# An antibody Fv against a Rhodobacterales carrier domain

Target, a carrier domain-containing protein from Rhodobacterales: MPENTVSDQAMRAFLRSSVARIAKRPVEEIDDETPIQDYGLTSLEVVILSGSLEDEFGLEIDPALVFEFRTIDLVCERLAGDRG

Starting Fv, with VH and VL each numbered sequentially: VH: QVQLVQSGAELKKPGSSVKVSCKASGYTFTKGFMNWVKQAPGQGLEWIGRIHPGNGSTHYNQDFKDKATLTVDKSTNTAYMELSSLRSEDTAVYYCARNINFFLSDWGQGTLVTVSS VL: DIQMTQSPSTLSASVGDRVTITCKASENIIILVSWYQQKPGKAPKLLIYGAYLLYTGVPSRFSGSGSGTDFTLTISSLQPDDFATYYCGQFFTRSGTFGQGTKVEVK

Structure prediction before any mutation:
């Protein structure tokens, strides 16, 4: 079976679990519409999160996009090419 | 623990090619870029490029686009760098290095490639 | 490409000295600089990541600072084991780059 497409669900699951781990919260408390920093992540931790996303999926994140991370929804929309 | 073990030293003639290997263990090979770095004798570090083993994505330093080819074998957790059309200025130690979150966290021991007639 | 300009190229120091090495990026890289130590015949090893975070096993006499384009590596009290060459690097962009290196040698 081809494994050539990162699913939106895989990306969202990774981001939820990563935010949960950093924030020391149960993953079920992380939703895609709450600003990531509202879970207590610092700006450094948000930048490191973007690097973790690159590492996980082999993505190439425009450096300017690092400053635009707000919610899991926006991250995923931006990586799909949408500007929401 | 994370280990990157590189293949042994190579003595090559000009015009030939060489393929250096880097076997990874202690982490999930398909998650995170593998980088390659050149250090000519007495010189600094020069980034060659990187490859993502999970999807095969590559980036090359412009100076190495026609010199180096990066590949992976996921079944053996091994990254490869092939250098073509070897010349004397390709004599160097070549390192593989794993990056985590934009940083080169783990390095191989280096492979000396010597090109001489 | 982002150029990384290191200074000085060579630094003579004595054990116990405070040593400062600087690195300037040609573009804003936030805090995404890393510092590496290399001894002759050995692979580089990561010392500092994220401009100021110590990598595992690195002595606390090493510290880093800076953001944006200007970064500093400091050794608060130089030890015999610290005579080495130091590199800054950035891999934030698609074409990673190193500074040219700073050799710290015995005075």

The site ran from a helical stretch bearing target Leu44, Val47 and Ile48, past acidic Glu54, Asp55 and Glu56, through the Gly58–Glu60 loop, and on to Pro63 and Phe67. Every structure and binding outcome here came from computation, not experiment. Residues marked VH or VL are the binder's; all others are the target's.

## Around Asp55 and the adjoining loop

In the first step, incorporating VH p.Gly32Asn + VL p.Phe92Trp reduced predicted affinity against the starting design, our initial incumbent. VH Gly32 had made a backbone-to-backbone hydrogen bond with Asp55, and VL Phe92 had rested on Pro63. The variant could not be placed reliably; either larger side chain might have crowded the interface.

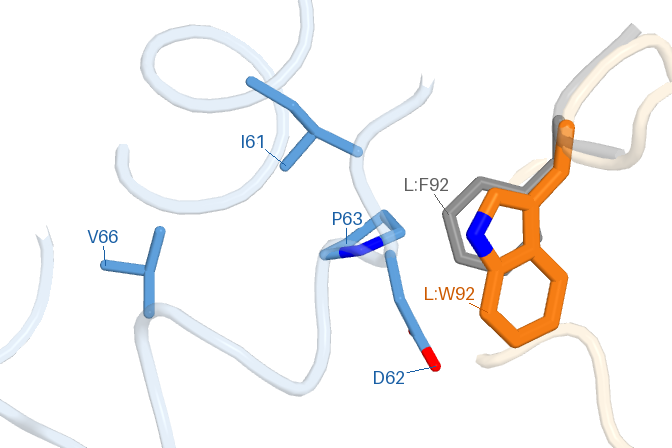
VL p.Phe92Trp is shown near target Pro63 and Val66, with the old side chain gray, the new one orange and target residues blue. Each close-up shows one of several predicted models, with close polar atoms joined by dashes; the text follows the consensus of the predictions, so the two can differ.

Next, VH p.Ile100Arg came out equivalent to the incumbent in modelled affinity. Both side chains only grazed Asp55, so the added charge found no salt bridge. VH Asn101 merely switched a hydrogen bond from the backbone of Ser52 to that of Ile48.

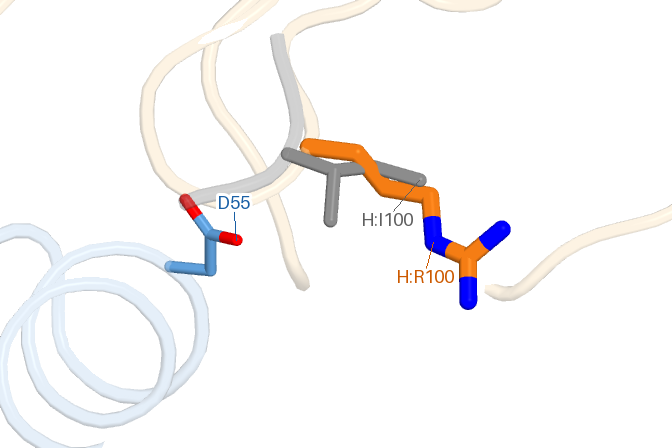
VH p.Ile100Arg is shown with target Asp55.

It would seem that VH p.Gly32Thr + VL p.Leu53Met + VL p.Arg94Lys left predicted affinity lower. Originally, VL Leu53 brushed Leu44 and VL Arg94 formed a salt bridge with Glu60. Lysine preserved the charge, making the replaced glycine a suspect, but no dependable pose emerged to test that idea.

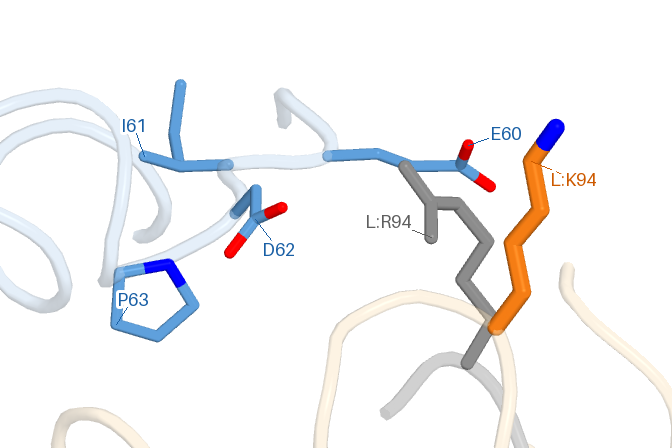
VL p.Arg94Lys is shown near target Glu60 and Pro63.

When the binder carried VH p.Phe33Ser + VH p.Asn55His + VL p.Arg94Glu, its computed affinity fell sharply. VH Phe33 had covered Gly58, while VH Asn55 hydrogen-bonded to the backbones of Phe57 and Gly58. The new pose was uncertain, but removing an aromatic ring and putting a negative charge near Glu60 were both plausible costs.

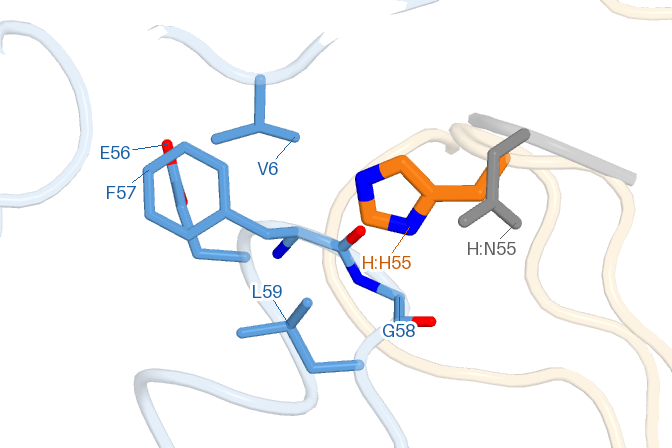
VH p.Asn55His, overlaid on the earlier design's pose, is shown near target Phe57 and Gly58.

VH p.His52Ala + VL p.Ile31Pro seemed to diminish predicted affinity. VH His52 had lain against Gly58 and hydrogen-bonded to the backbones of Asp55 and Gly58, bonds that alanine's side chain cannot make. VL Ile31 had contacted Leu44, and proline might have distorted its loop. With no trustworthy pose, both explanations remained conjecture.

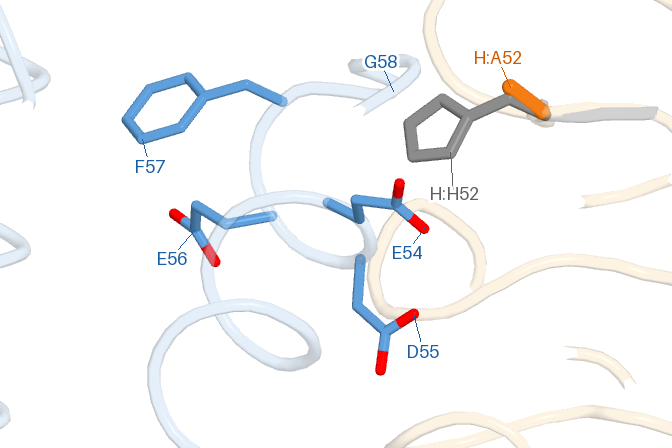
VH p.His52Ala, overlaid on the earlier design's pose, is shown near target Asp55 and Gly58.

Incorporating VH p.Ser57Lys did not appreciably alter expected affinity. The serine had skimmed Gly58; the lysine reached Glu60 but formed no salt bridge. The starting design remained the incumbent.

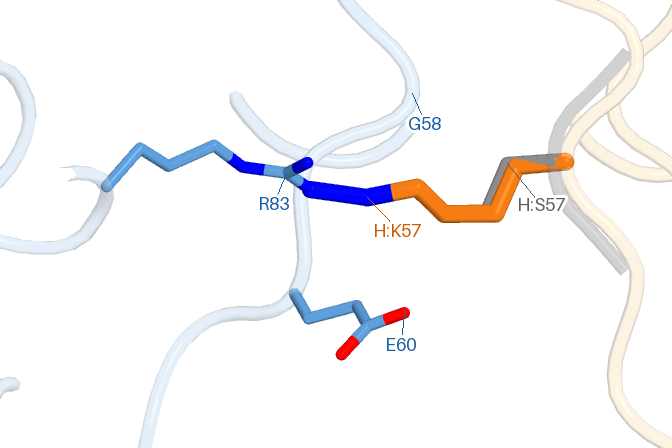
VH p.Ser57Lys is shown with target Gly58, Glu60 and Arg83.

## The hydrophobic patch and the helix face

Compared with the incumbent, VL p.Phe92Tyr was predicted to bind about equally well. Either ring sat on Pro63, and the hydroxyl found no partner. New contacts from VL Leu32 to Pro63 and VL Leu53 to Leu44 brought no evident benefit.

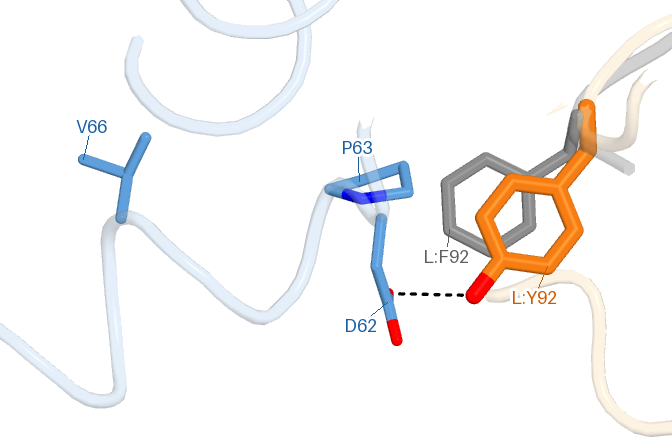
VL p.Phe92Tyr is shown with target Asp62, Pro63 and Val66.

Apparently, VH p.Phe103Val + VL p.Ile30Leu left modelled affinity where it was. The shorter VH Val103 lost hold of Ile48, and VL residue 30 moved from Phe67 to Val47. Meanwhile Glu54 lost VH Phe102 but gained packing from VH Phe33 and a salt bridge from VH Arg50, perhaps balancing the losses.

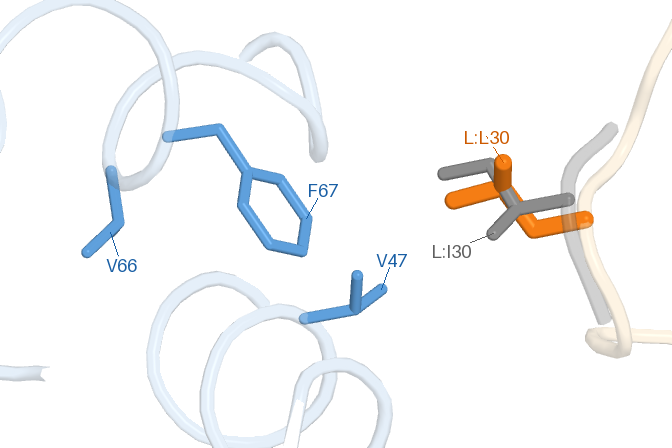
VL p.Ile30Leu is shown with target Val47, Val66 and Phe67.

With VH p.Gly32Pro + VH p.Phe102Val, predicted affinity dropped steeply. Proline lacks a backbone NH and restricts the chain, which could have disrupted the bond to Asp55. Valine would also cover less of the Ser50, Gly51 and Glu54 surface where VH Phe102 had lain. No reliable pose was available to check either inference.

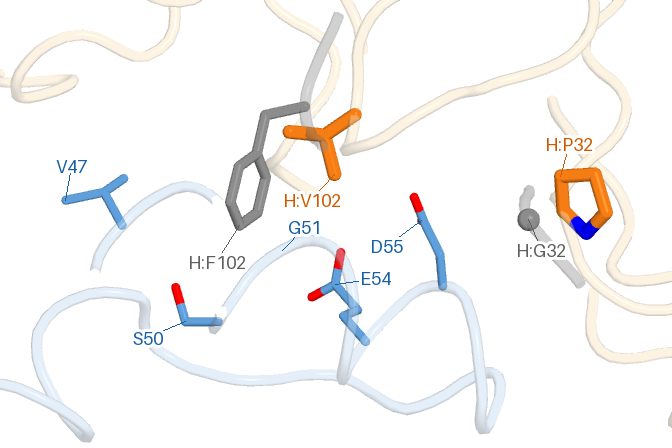
VH p.Phe102Val and VH p.Gly32Pro are shown near target Ser50, Gly51, Glu54 and Asp55.

VL p.Tyr52Val seemed to leave computed affinity intact. Valine scarcely reached Leu44, where tyrosine had packed, but VL Leu53 took up that contact. VH Arg50 also paired with Glu54, and VH Asn101 settled on Gly51. The ring looked dispensable, though the incumbent stayed.

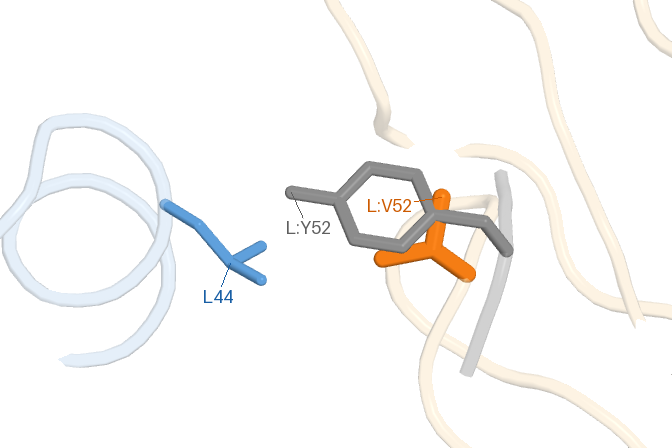
VL p.Tyr52Val is shown with target Leu44.

## The helix end and its acidic rim

Incorporating VH p.Phe33Tyr + VH p.Asn101Thr + VL p.Ile30Met boosted predicted affinity, giving a new incumbent. VH Tyr33 kept the ring on Gly58 and added a hydrogen bond to the Leu59 backbone. VH Thr101 gave up asparagine's contacts with Ile48 and Ser52, packed on Gly51, and retained the backbone bond to Asp55.

VL Met30 lay on Val47 rather than Phe67, and VH Phe102 also reached Val47. Glycines leave backbone exposed, so close packing and hydrogen bonding there may have helped, but no substitution could claim the gain alone.

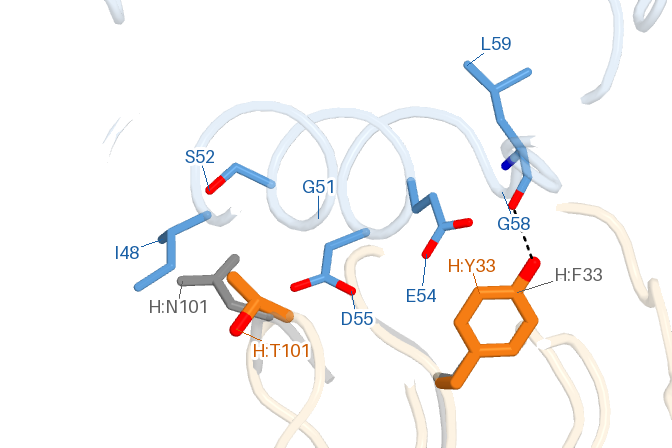
VH p.Asn101Thr and VH p.Phe33Tyr are shown with target Gly51, Asp55, Gly58 and Leu59.

Against this incumbent, VH p.Lys31Arg + VH p.Asn99Tyr was far worse in modelled affinity. VH Arg31 kept the salt bridge to Glu56 but lost lysine's packing. VH Tyr99 hydrogen-bonded to Glu54, where asparagine had lightly touched Asp55. These modest changes did not explain so large a loss.

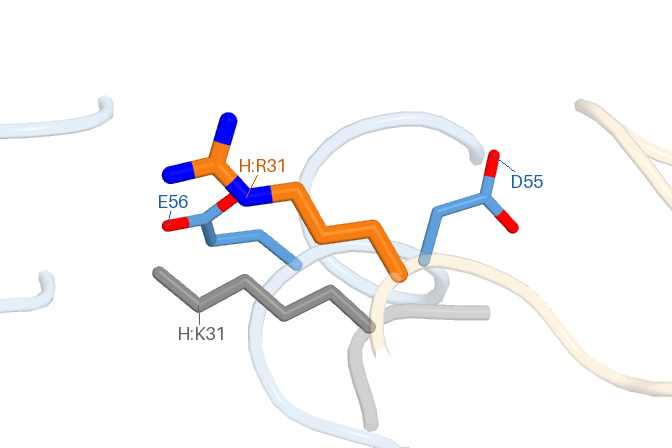
VH p.Lys31Arg is shown with target Asp55 and Glu56.

It would seem that VL p.Arg94His left predicted affinity higher, and it joined the incumbent. Histidine still packed on Glu60 but gave up the salt bridge. The contacts offered no explanation for the gain, although they suggested that this ion pair was unnecessary.

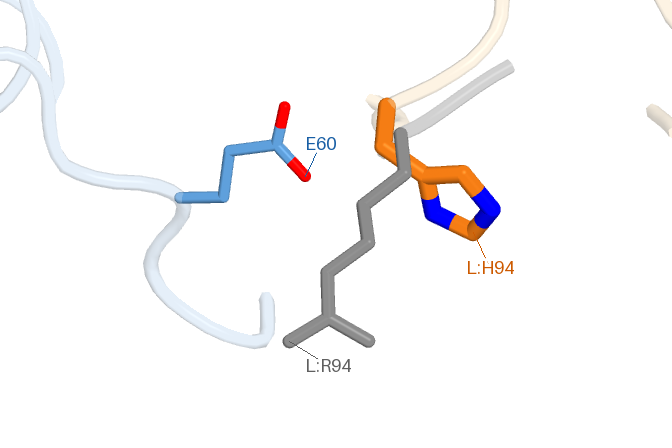
VL p.Arg94His is shown with target Glu60.

When the binder carried VH p.Gly32Gln + VH p.Phe102Glu + VL p.Leu32Ala, expected affinity fell far below the incumbent's. VH Phe102 had covered Val47, Ile48 and Gly51, and VL Leu32 had also contacted Val47. The pose was unresolved, but a carboxylate seemed ill suited to a nonpolar patch beside Glu54. Alanine offered less packing, and the glycine bonded to Asp55 was again replaced.

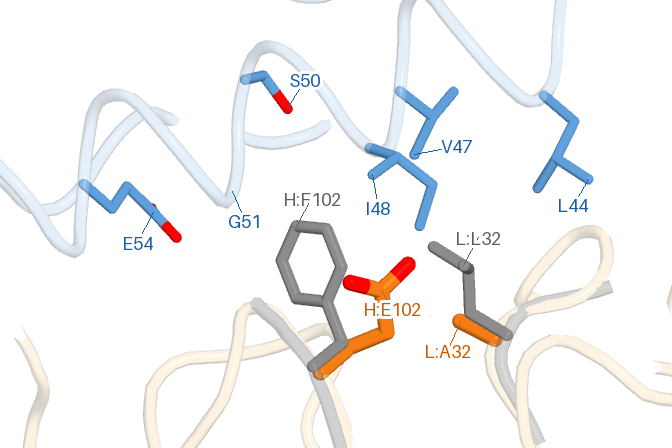
VH p.Phe102Glu and VL p.Leu32Ala, overlaid on the earlier design's pose, are shown near target Val47, Ile48, Gly51 and Glu54.

VH p.Asn99Arg + VH p.Phe102Tyr seemed to enhance predicted affinity, and both were carried forward. VH Asn99 had hydrogen-bonded to Asp55; arginine formed salt bridges with Glu54 and Asp55. VH Tyr102 stayed on Val47 and Gly51, added packing on Glu54, and hydrogen-bonded to Ser50, Glu54 and the Gly51 backbone. Both it and VH Phe103 lost contact with Ile48. The new charge and polar bonds presumably outweighed that loss, though their separate contributions were untested.

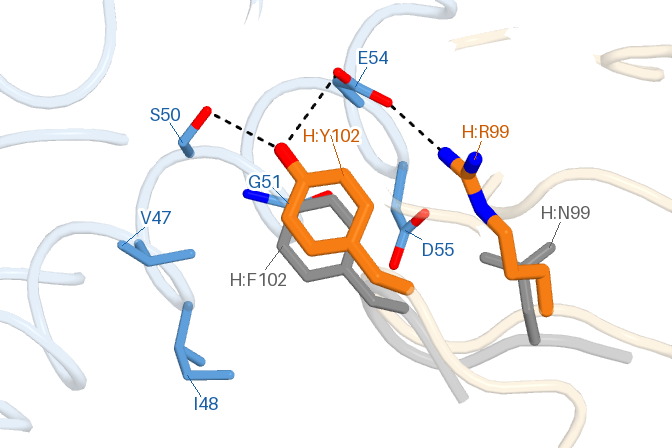
VH p.Phe102Tyr and VH p.Asn99Arg are shown with target Val47, Ser50, Gly51, Glu54 and Asp55.

## The whole interface

That incumbent was the best overall, predicted to bind far better than the start, with moderate confidence in its modelled interface. It carried VH p.Phe33Tyr + VH p.Asn99Arg + VH p.Asn101Thr + VH p.Phe102Tyr + VL p.Ile30Met + VL p.Arg94His.

Final Fv: VH: QVQLVQSGAELKKPGSSVKVSCKASGYTFTKGYMNWVKQAPGQGLEWIGRIHPGNGSTHYNQDFKDKATLTVDKSTNTAYMELSSLRSEDTAVYYCARRITYFLSDWGQGTLVTVSS VL: DIQMTQSPSTLSASVGDRVTITCKASENIMILVSWYQQKPGKAPKLLIYGAYLLYTGVPSRFSGSGSGTDFTLTISSLQPDDFATYYCGQFFTHSGTFGQGTKVEVK

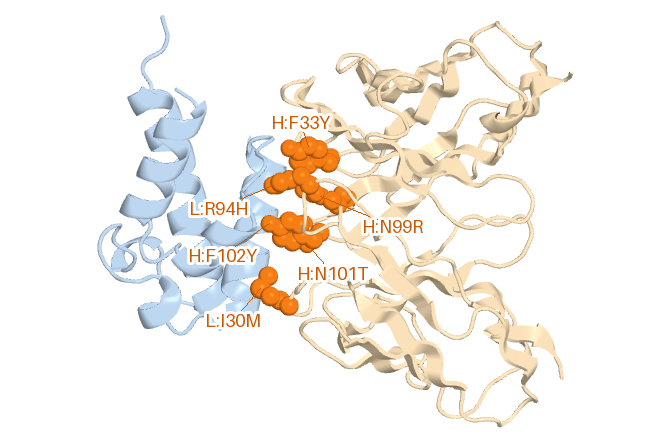
The final complex is shown with the target pale blue, the binder pale orange and side chains differing from the start as orange spheres.

What did this target want? The predictions favored positive charge where it reached an acid: VH Arg99 at Glu54 and Asp55, VH Lys31 at Glu56, and VH Arg50 at Glu60. They favored tyrosines at VH 33 and 102, packing over the target's glycines while making hydrogen bonds, with a compact threonine at VH 101. VH His52 and VH Asn55 held the loop backbone, and VH His59 bonded to Glu60, while histidine was preferred to arginine at VL 94. Nonpolar VL Met30, Ile31, Leu32 and Phe92 covered Leu44, Val47, Pro63 and Phe67.

Extra positive charge at VH 57 or 100 brought no predicted gain. The predictions also argued against replacing VH Gly32, stripping the rings from VH 33, 52 or 102, and placing acids near the target's own, although each of those warnings came from combined substitutions.